# Side-chain swaps in a minibinder against a DNA topoisomerase

The target is an ATP-hydrolyzing DNA topoisomerase from Burkholderiales, or possibly one domain of it. All structures and binding outcomes here are computer predictions, not measurements.

Target sequence: MTQFPDPLHDLTATAVQALTLYCLAEFQSGHASTIRVTAEGASFSVSDNGRGHPIDKTVEGTAYLRFIYTHFDYPFESGRDAPIQLQGIGMSLVNALCSELQLTVKKPDAELRLLFNHGQLTQTTRTAGVFEETGITVSAKIAPHLCGKSVDQERLEAWLVGVLATAPSLSLFFNGRRLQPPSQRAG

Starting binder: SARERRIRYLEREIARGLRQLAENKEALAAVPPGSEAAKRIEREIDYLLITTLQLGVQLFETKNQ

Co-folded model of the target and the binder:
Amino acid sequence: MTQFPDPLHDLTATAVQALTLYCLAEFQSGHASTIRVTAEGASFSVSDNGRGHPIDKTVEGTAYLRFIYTHFDYPFESGRDAPIQLQGIGMSLVNALCSELQLTVKKPDAELRLLFNHGQLTQTTRTAGVFEETGITVSAKIAPHLCGKSVDQERLEAWLVGVLATAPSLSLFFNGRRLQPPSQRAG
Amino acid sequence: SARERRIRYLEREIARGLRQLAENKEALAAVPPGSEAAKRIEREIDYLLITTLQLGVQLFETKNQ
Repeated sequence: MTQFPDPLHDLTATAVQALTLYCLAEFQSGHASTIRVTAEGASFSVSDNGRGHPIDKTVEGTAYLRFIYTHFDYPFESGRDAPIQLQGIGMSLVNALCSELQLTVKKPDAELRLLFNHGQLTQTTRTAGVFEETGITVSAKIAPHLCGKSVDQERLEAWLVGVLATAPSLSLFFNGRRLQPPSQRAG
Repeated sequence: SARERRIRYLEREIARGLRQLAENKEALAAVPPGSEAAKRIEREIDYLLITTLQLGVQLFETKNQ
């Protein structure tokens, strides 16, 4: 079956939405203040200025970041944890839909950059240093065979404004422009 | 509550989607690359990726009501 529901027709927007919600969780925890979104065609980028992912953690002998970007399921199906892994597993869903994805993680003393090609990790670069701002940036392109249309920027922007309504103190940027919360009616 | 029931429903459907993704990846590895069977499985994987990701977005939206 190749039919897709109408909202899933804009797969670029769906991927951006998932990543934005991941970054919003970091804002809600008090560790980020800014989320930046770009989207044009089938290409997109989402970043936050939060704590960044752990860059030295492993899971079952695999680097944590490789694990959360490449695994759909926990190893123990019968004892599988609740959907709390959605943030990591949601990253793996986005990664699997992309022909290319770059993750950049900035920590105070290091930058880690991962390059994925069709969901497979192909390069890891670690740079030691002193970095003024921390956070994550995911830059990616939806695989051409899945992308039927360019992103609907107007619909995506409206969705992002809706997110801002739930988090009015968030600094949220779309394609370089700071978004404003929706106006209150009668109240 | 209705909201809590919706959250549990979405969590179950996401878990089902992730399980089906894992099963289909295993099935894909068991058939000749480029075969008609492989193509059917690849389309099912694409469908599951898309629909499961959308359920994740819906879960977040429901939790923030």

The 65-residue binder lays two helices against a largely helical site. From the first, Leu18, Leu21 and Ala22 gather around the target's Phe72 and Asp73. From the second, Leu49, Ile50, Leu53, Val57 and Phe60 cover a nonpolar stretch that includes target Leu11, Ala18, Leu21, Leu93 and Leu97. At either end, binder Asp46 and Glu61 hydrogen-bond to target His145 and Trp159, respectively.

This design is the first lead. Every swap is made in the binder, and each variant is built on the current lead and compared with it.

1. Problem: Leucine goes in place of Glu11, which has no steady target contact, and glutamate in place of Lys25, which grazes target Phe72. Which way, if any, does binding move? Solution: Predicted binding deteriorates, and the lead stays. The new leucine brushes target Tyr74 and Phe76, and the glutamate rests on Phe72. Binder Ala15 gains target Phe76, while binder Leu18 trades target Leu93 for Tyr74. That rearrangement may be costly, but neither swap can be singled out.

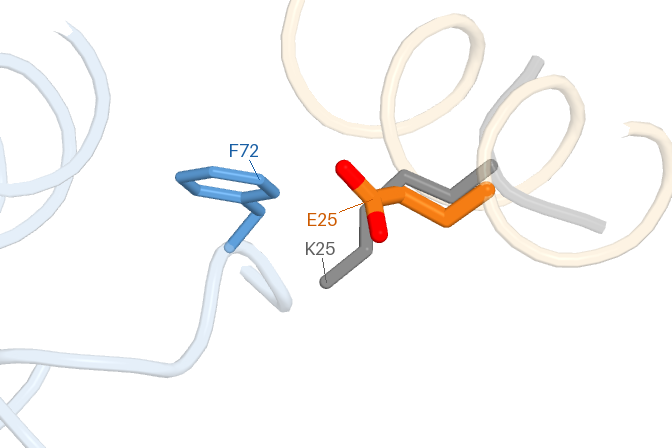
Glutamate in place of Lys25 beside target Phe72, with the old side chain gray, the new one orange and the target blue. These views use one predicted model apiece and draw its polar contacts as dashes; the text goes by what most predictions agree on, which may be fewer bonds.

2. Problem: Ala15 makes no lasting contact with the target. Is there any binding benefit from arginine in its place? Solution: Neither benefit nor harm is predicted, so alanine stays. Arginine reaches target Phe76, but this contact appears to add little.

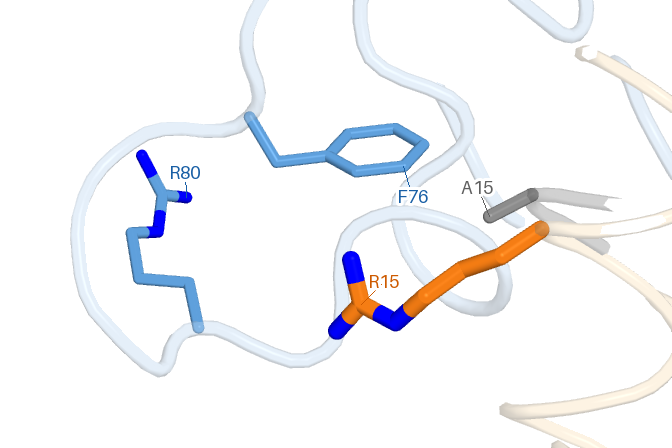
Arginine in place of Ala15, with target Phe76 and Arg80.

3. Problem: Leu49 nestles among target Phe72, Leu93, Ala96 and Leu97. Does glutamate in its place strengthen binding? Solution: No, modelled binding gets much weaker, and the swap is dropped. Glutamate keeps the same neighbours, so the likely cost is burying a charge among nonpolar side chains.

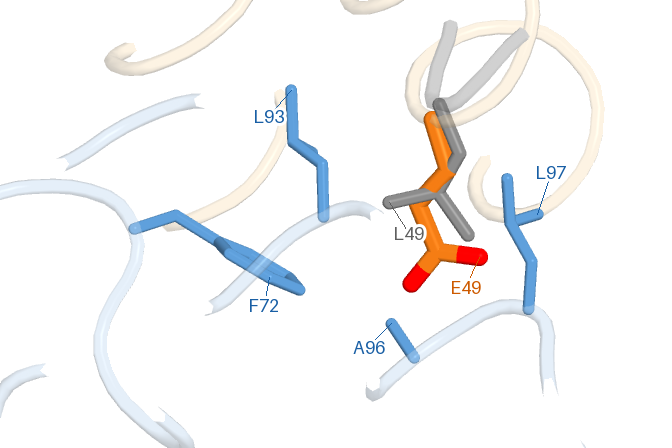
Glutamate in place of Leu49, with target Phe72, Leu93, Ala96 and Leu97.

4. Problem: A variant has methionine in place of Leu21, which lies against target Phe72, and arginine in place of Glu61, the partner of target Trp159. True or false: it would outperform the current lead. Solution: False, it is predicted to underperform badly and is set aside. Methionine touches target Phe72 and Leu93, the binder shifts, and arginine only skims Trp159. Arginine cannot accept the hydrogen bond as glutamate does, which may contribute.

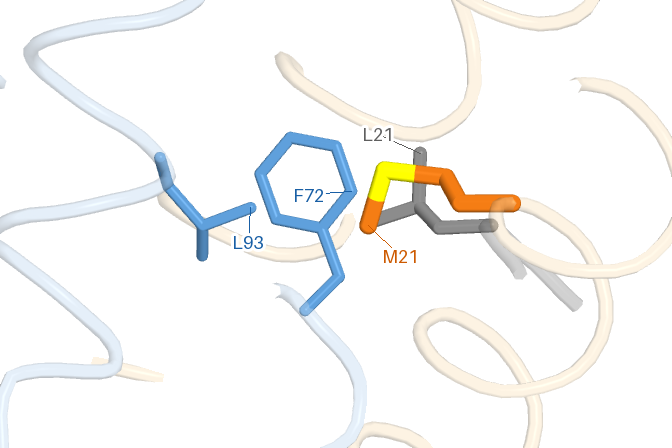
Methionine in place of binder Leu21, with target Phe72 and Leu93.

5. Problem: Lysine goes in place of Ile14, which has no stable target contact, and methionine in place of Leu21, next to target Phe72. In which direction, if any, does binding change? Solution: Computed binding falls steeply, so the lead stands. Lysine hydrogen-bonds to the backbone of target Gly88, but methionine loses hold of the target. Both variants with this methionine fare poorly, casting suspicion on it without isolating it.

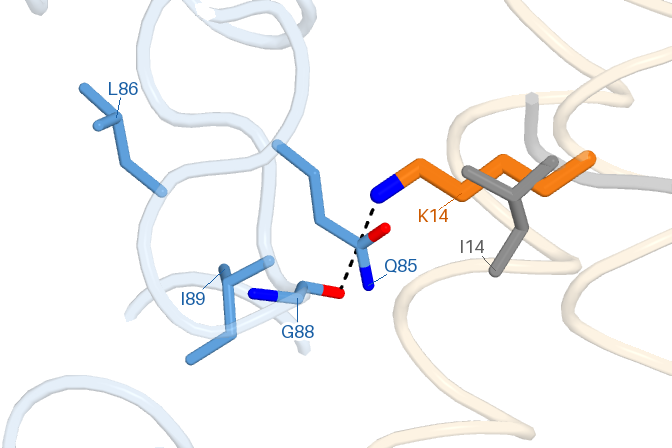
Lysine in place of Ile14, with target Gln85, Leu86, Gly88 and Ile89.

6. Problem: Leu18 touches target Phe72 and Leu93, while Leu53 sits among target Thr14, Ala18, Leu93 and Val94. Any benefit from methionine in place of Leu18 with tyrosine in place of Leu53? Solution: None. The pair is a large predicted liability and is discarded. Methionine keeps only Phe72, tyrosine exchanges Ala18 and Val94 for target Ile89 and Leu97, and the hydrogen bond to target Trp159 disappears. The ring may be too bulky for this hollow.

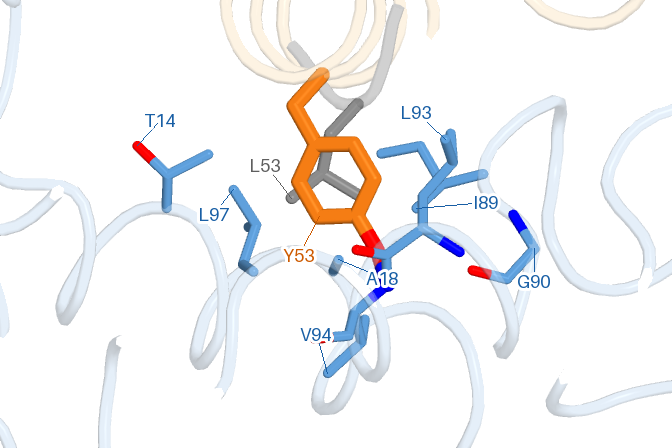
Tyrosine in place of Leu53, with target Thr14, Ala18, Ile89, Leu93, Val94 and Leu97.

7. Problem: Binder Leu21 leans on target Phe72, and Lys25 just reaches it. Do phenylalanine in place of Leu21 and methionine in place of Lys25 strengthen binding? Solution: No, predicted binding gets far weaker, and neither is kept. Phenylalanine still meets Phe72, methionine finds no steady partner, and binder Leu18 and Leu49 both lose target Leu93. The pair may disturb the packing nearby.

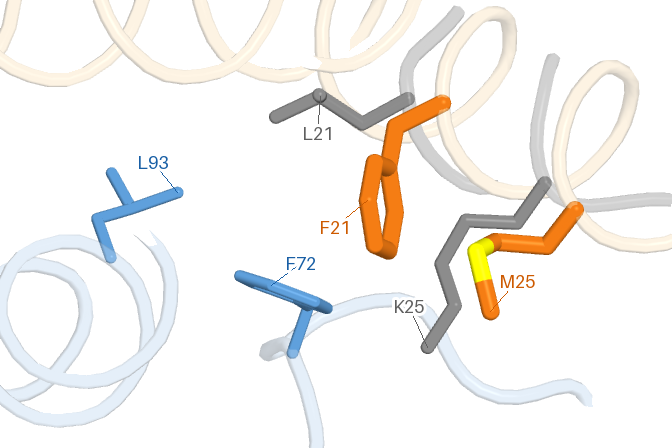
Phenylalanine in place of binder Leu21 and methionine in place of Lys25, with target Phe72 and Leu93.

8. Problem: Asn64 makes glancing contact with target Gln28. True or false: leucine in its place would outperform the current lead. Solution: True, it is predicted to bind better, and this variant becomes the lead. The binder shifts, and leucine settles on target Leu24, which binder Phe60 gives up. A nonpolar side chain probably suits this end of the site better than an amide.

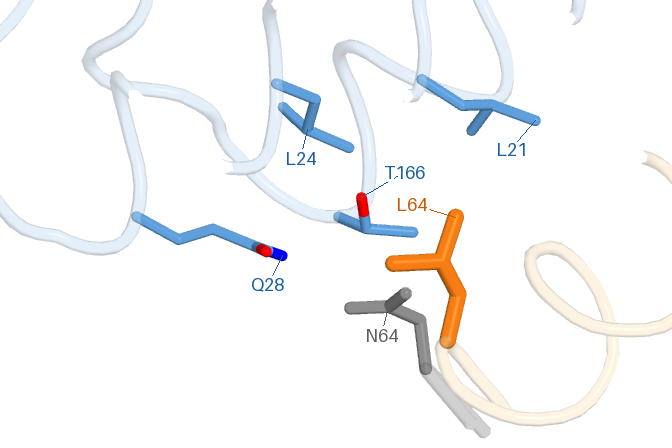
Leucine in place of Asn64, with target Leu21, Leu24, Gln28 and Thr166.

9. Problem: In the current lead, Glu11 grazes target Ile84, and Leu18 contacts target Phe72, Ile89 and Leu93. With isoleucine in place of each, which way, if any, does binding go? Solution: The prediction shows no clear change, so the lead holds. Ile11 brushes target Asp81, and Ile18 lies against target Phe72 and Asp73. Exact contacts here seem to matter little.

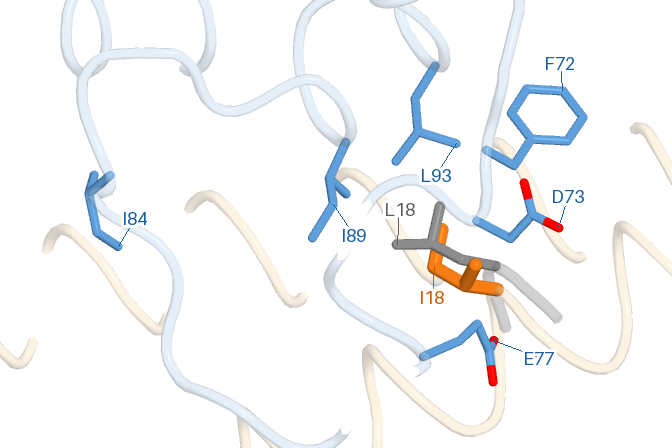
Isoleucine in place of Leu18, with target Phe72, Asp73, Ile89 and Leu93.

10. Problem: Asp46 hydrogen-bonds to target His145 and rests against target Leu146. Any benefit from tryptophan in its place? Solution: None. It is a serious liability in the model, and aspartate stays. Tryptophan touches both residues and target Leu97 but makes no hydrogen bond. Its large double ring may fit poorly here, though the contacts do not settle the cause.

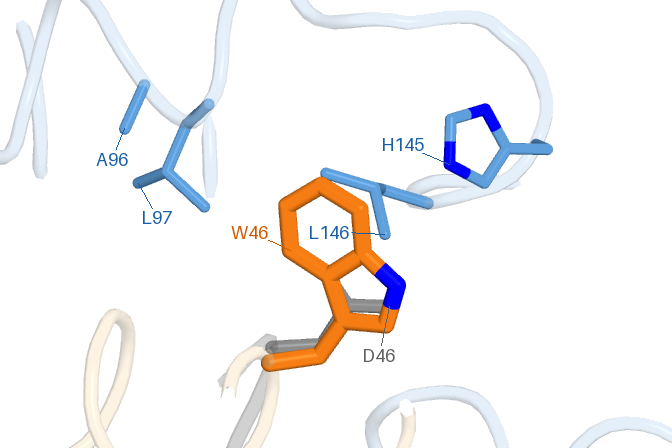
Tryptophan in place of Asp46, with target Ala96, Leu97, His145 and Leu146.

11. Problem: Asp46 and Glu61 bond to target His145 and Trp159. Do serine in place of Asp46 and aspartate in place of Glu61 strengthen binding? Solution: No, binding is expected to weaken, and the lead is unchanged. The binder shifts, and the new aspartate keeps the Trp159 bond, while serine loses His145 and scarcely reaches target Leu146. That lost contact is a plausible cause, although either swap could contribute.

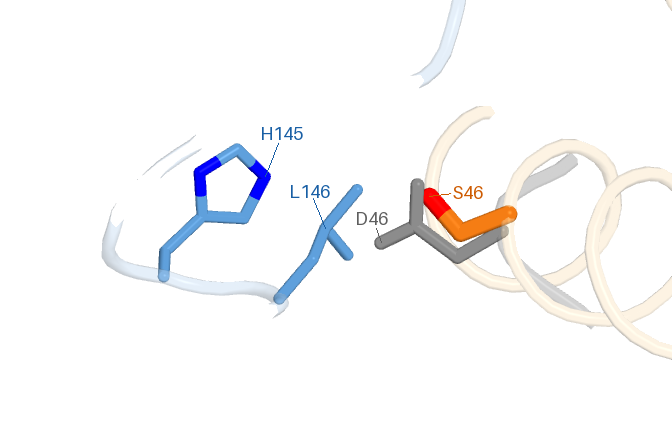
Serine in place of Asp46, with target His145 and Leu146.

12. Problem: Leu18 meets target Phe72, Ile89 and Leu93. True or false: methionine in its place, alone, would outperform the current lead. Solution: False, the two roughly tie in predicted binding, and leucine stays. Methionine retains Phe72 and Leu93. This tolerance points to tyrosine as the trouble in variant 6, though that was built on an earlier lead.

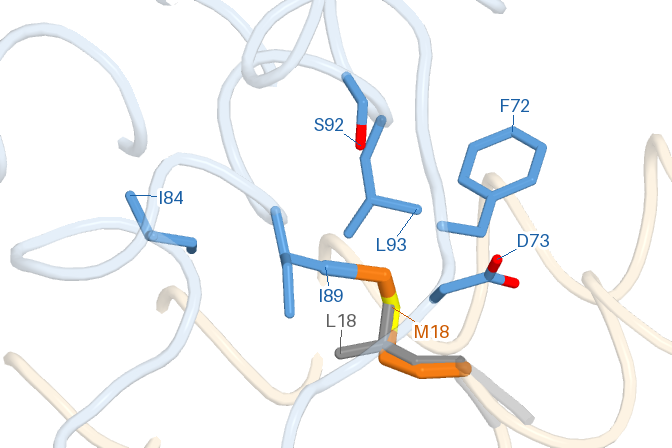
Methionine in place of Leu18, with target Phe72, Ile89 and Leu93.

13. Problem: Isoleucine alone goes in place of Leu18, which has those same neighbours. Does binding move up, down or neither? Solution: Computed binding stays about level, and the lead remains. Isoleucine keeps target Phe72 and Ile89 and trades Leu93 for Asp73. The position seems to accept several similarly sized nonpolar side chains.

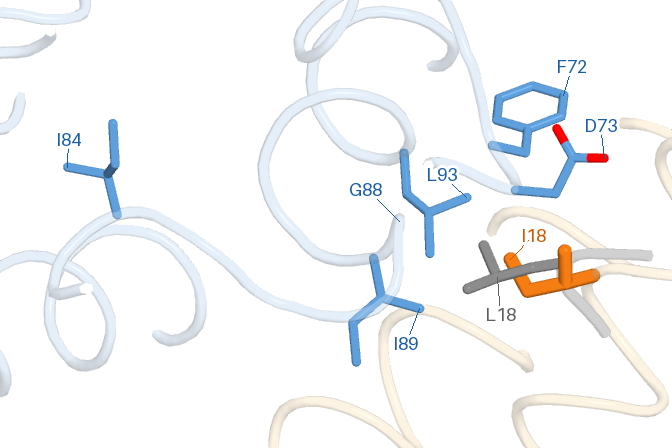
Isoleucine in place of Leu18, with target Phe72, Asp73, Gly88, Ile89 and Leu93.

14. Problem: Ala22 sits against target Asp73. Any benefit from glutamine in its place? Solution: No benefit and no harm are predicted, so alanine is retained. Glutamine only skims Asp73, suggesting that this contact carries little weight.

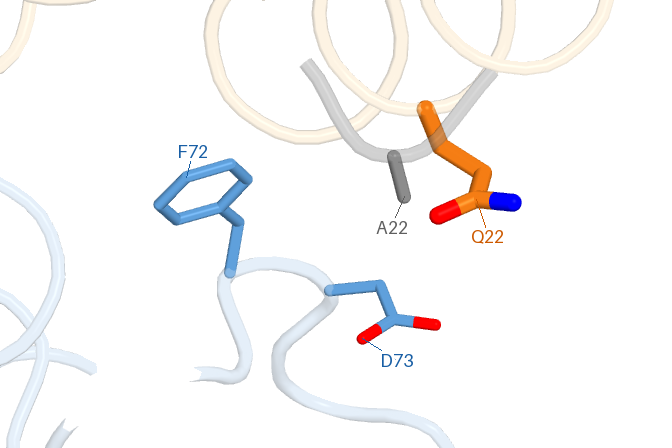
Glutamine in place of Ala22, with target Phe72 and Asp73.

15. Problem: Thr52 touches target Leu93, and Gly56 has no steady partner. Do leucine in place of Thr52 and tryptophan in place of Gly56 strengthen binding? Solution: Yes, predicted binding strengthens, and this variant takes the lead. The binder shifts, with the new leucine still on Leu93. Tryptophan lodges among target Ala18, Leu21, Gln87, Ile89 and Gly90 and hydrogen-bonds to the backbone of target Leu86. It plausibly fills space that glycine leaves empty, but the credit belongs to the pair.

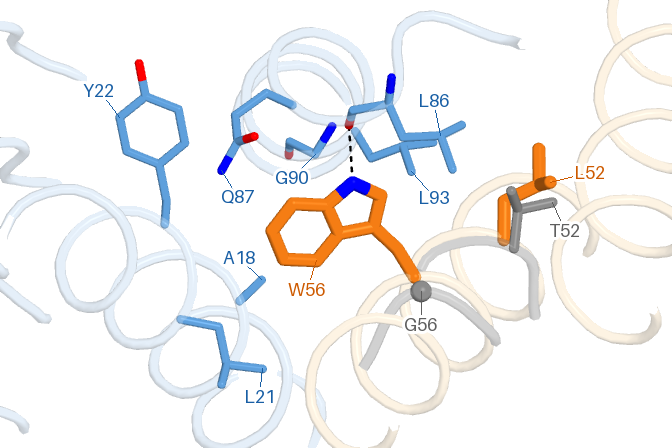
Tryptophan in place of Gly56 and leucine in place of Thr52, with target Ala18, Leu21, Leu86, Gln87, Gly90 and Leu93.

16. Problem: Leu49 now contacts target Phe72, Ala96 and Leu97, and Leu53 contacts target Thr14, Ala15, Leu93, Val94 and Leu97. True or false: valine in place of Leu49 with alanine in place of Leu53 would outperform the current lead. Solution: False, the model has them about even, and both leucines stay. Valine loses Phe72, and alanine makes only faint contacts. Binder Trp56 gains target Leu93 and binder Tyr47 gains target Phe4, which may compensate.

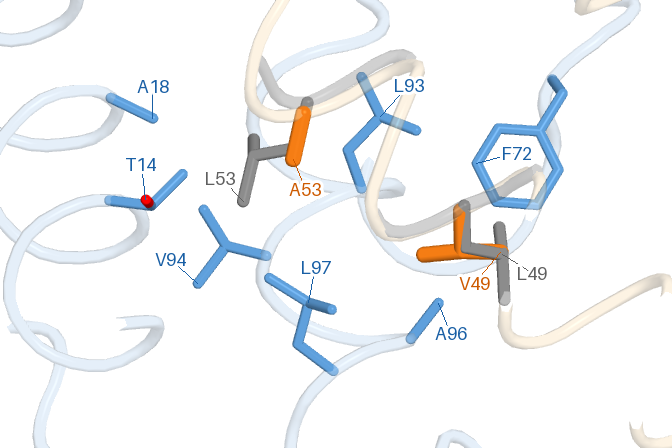
Alanine in place of Leu53 and valine in place of Leu49, with target Thr14, Phe72, Leu93, Ala96 and Leu97.

17. Problem: Asp46 still bonds to target His145 and touches target Leu146. With tyrosine in its place, which way, if any, does binding move? Solution: Predicted binding is about unchanged, and the swap is not adopted. Tyrosine lies against target Phe4, His145 and Leu146, perhaps making up for the missing hydrogen bond. Its contrast with tryptophan could reflect ring shape or the different lead.

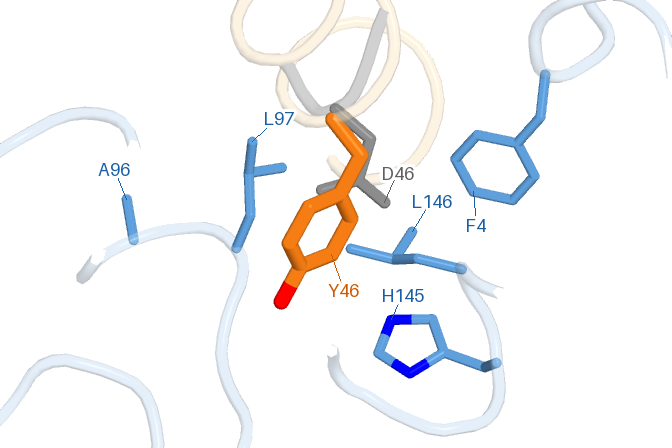
Tyrosine in place of Asp46, with target Phe4, His145 and Leu146.

The best design is variant 15, carrying leucine in place of Thr52, tryptophan in place of Gly56 and leucine in place of Asn64. It is predicted to bind far better than the start, and its interface is modelled with confidence.

Final binder: SARERRIRYLEREIARGLRQLAENKEALAAVPPGSEAAKRIEREIDYLLITLLQLWVQLFETKLQ

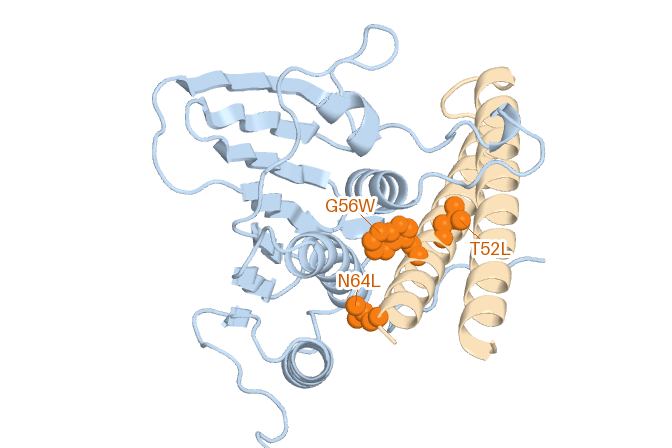
The final complex, with the target pale blue, the binder pale orange and the side chains that differ from the start as orange spheres.

The predictions favor a nonpolar face along the binder's second helix. Leu49, Leu52 and Leu53 cover the patch around target Leu93 and Leu97. Trp56, introduced together with Leu52, spans from target Ala18 to the Leu86 backbone, and binder Val57, Phe60 and Leu64 continue the face over target Leu21 and Leu24. At the ends, they favor keeping an acidic side chain at binder position 61 for target Trp159, and aspartate or tyrosine at 46 for target His145. On the first helix, leucine is the safest choice at 21, facing target Phe72, while 18 accepts leucine, isoleucine or methionine.

The predictions disfavor glutamate at 49 and tryptophan at 46. On the weaker evidence of paired swaps, they also caution against tyrosine at 53, serine at 46, arginine at 61, and methionine or phenylalanine at 21. Smaller nonpolar side chains at 49 and 53 are tolerated together in the final design, but bring no predicted gain.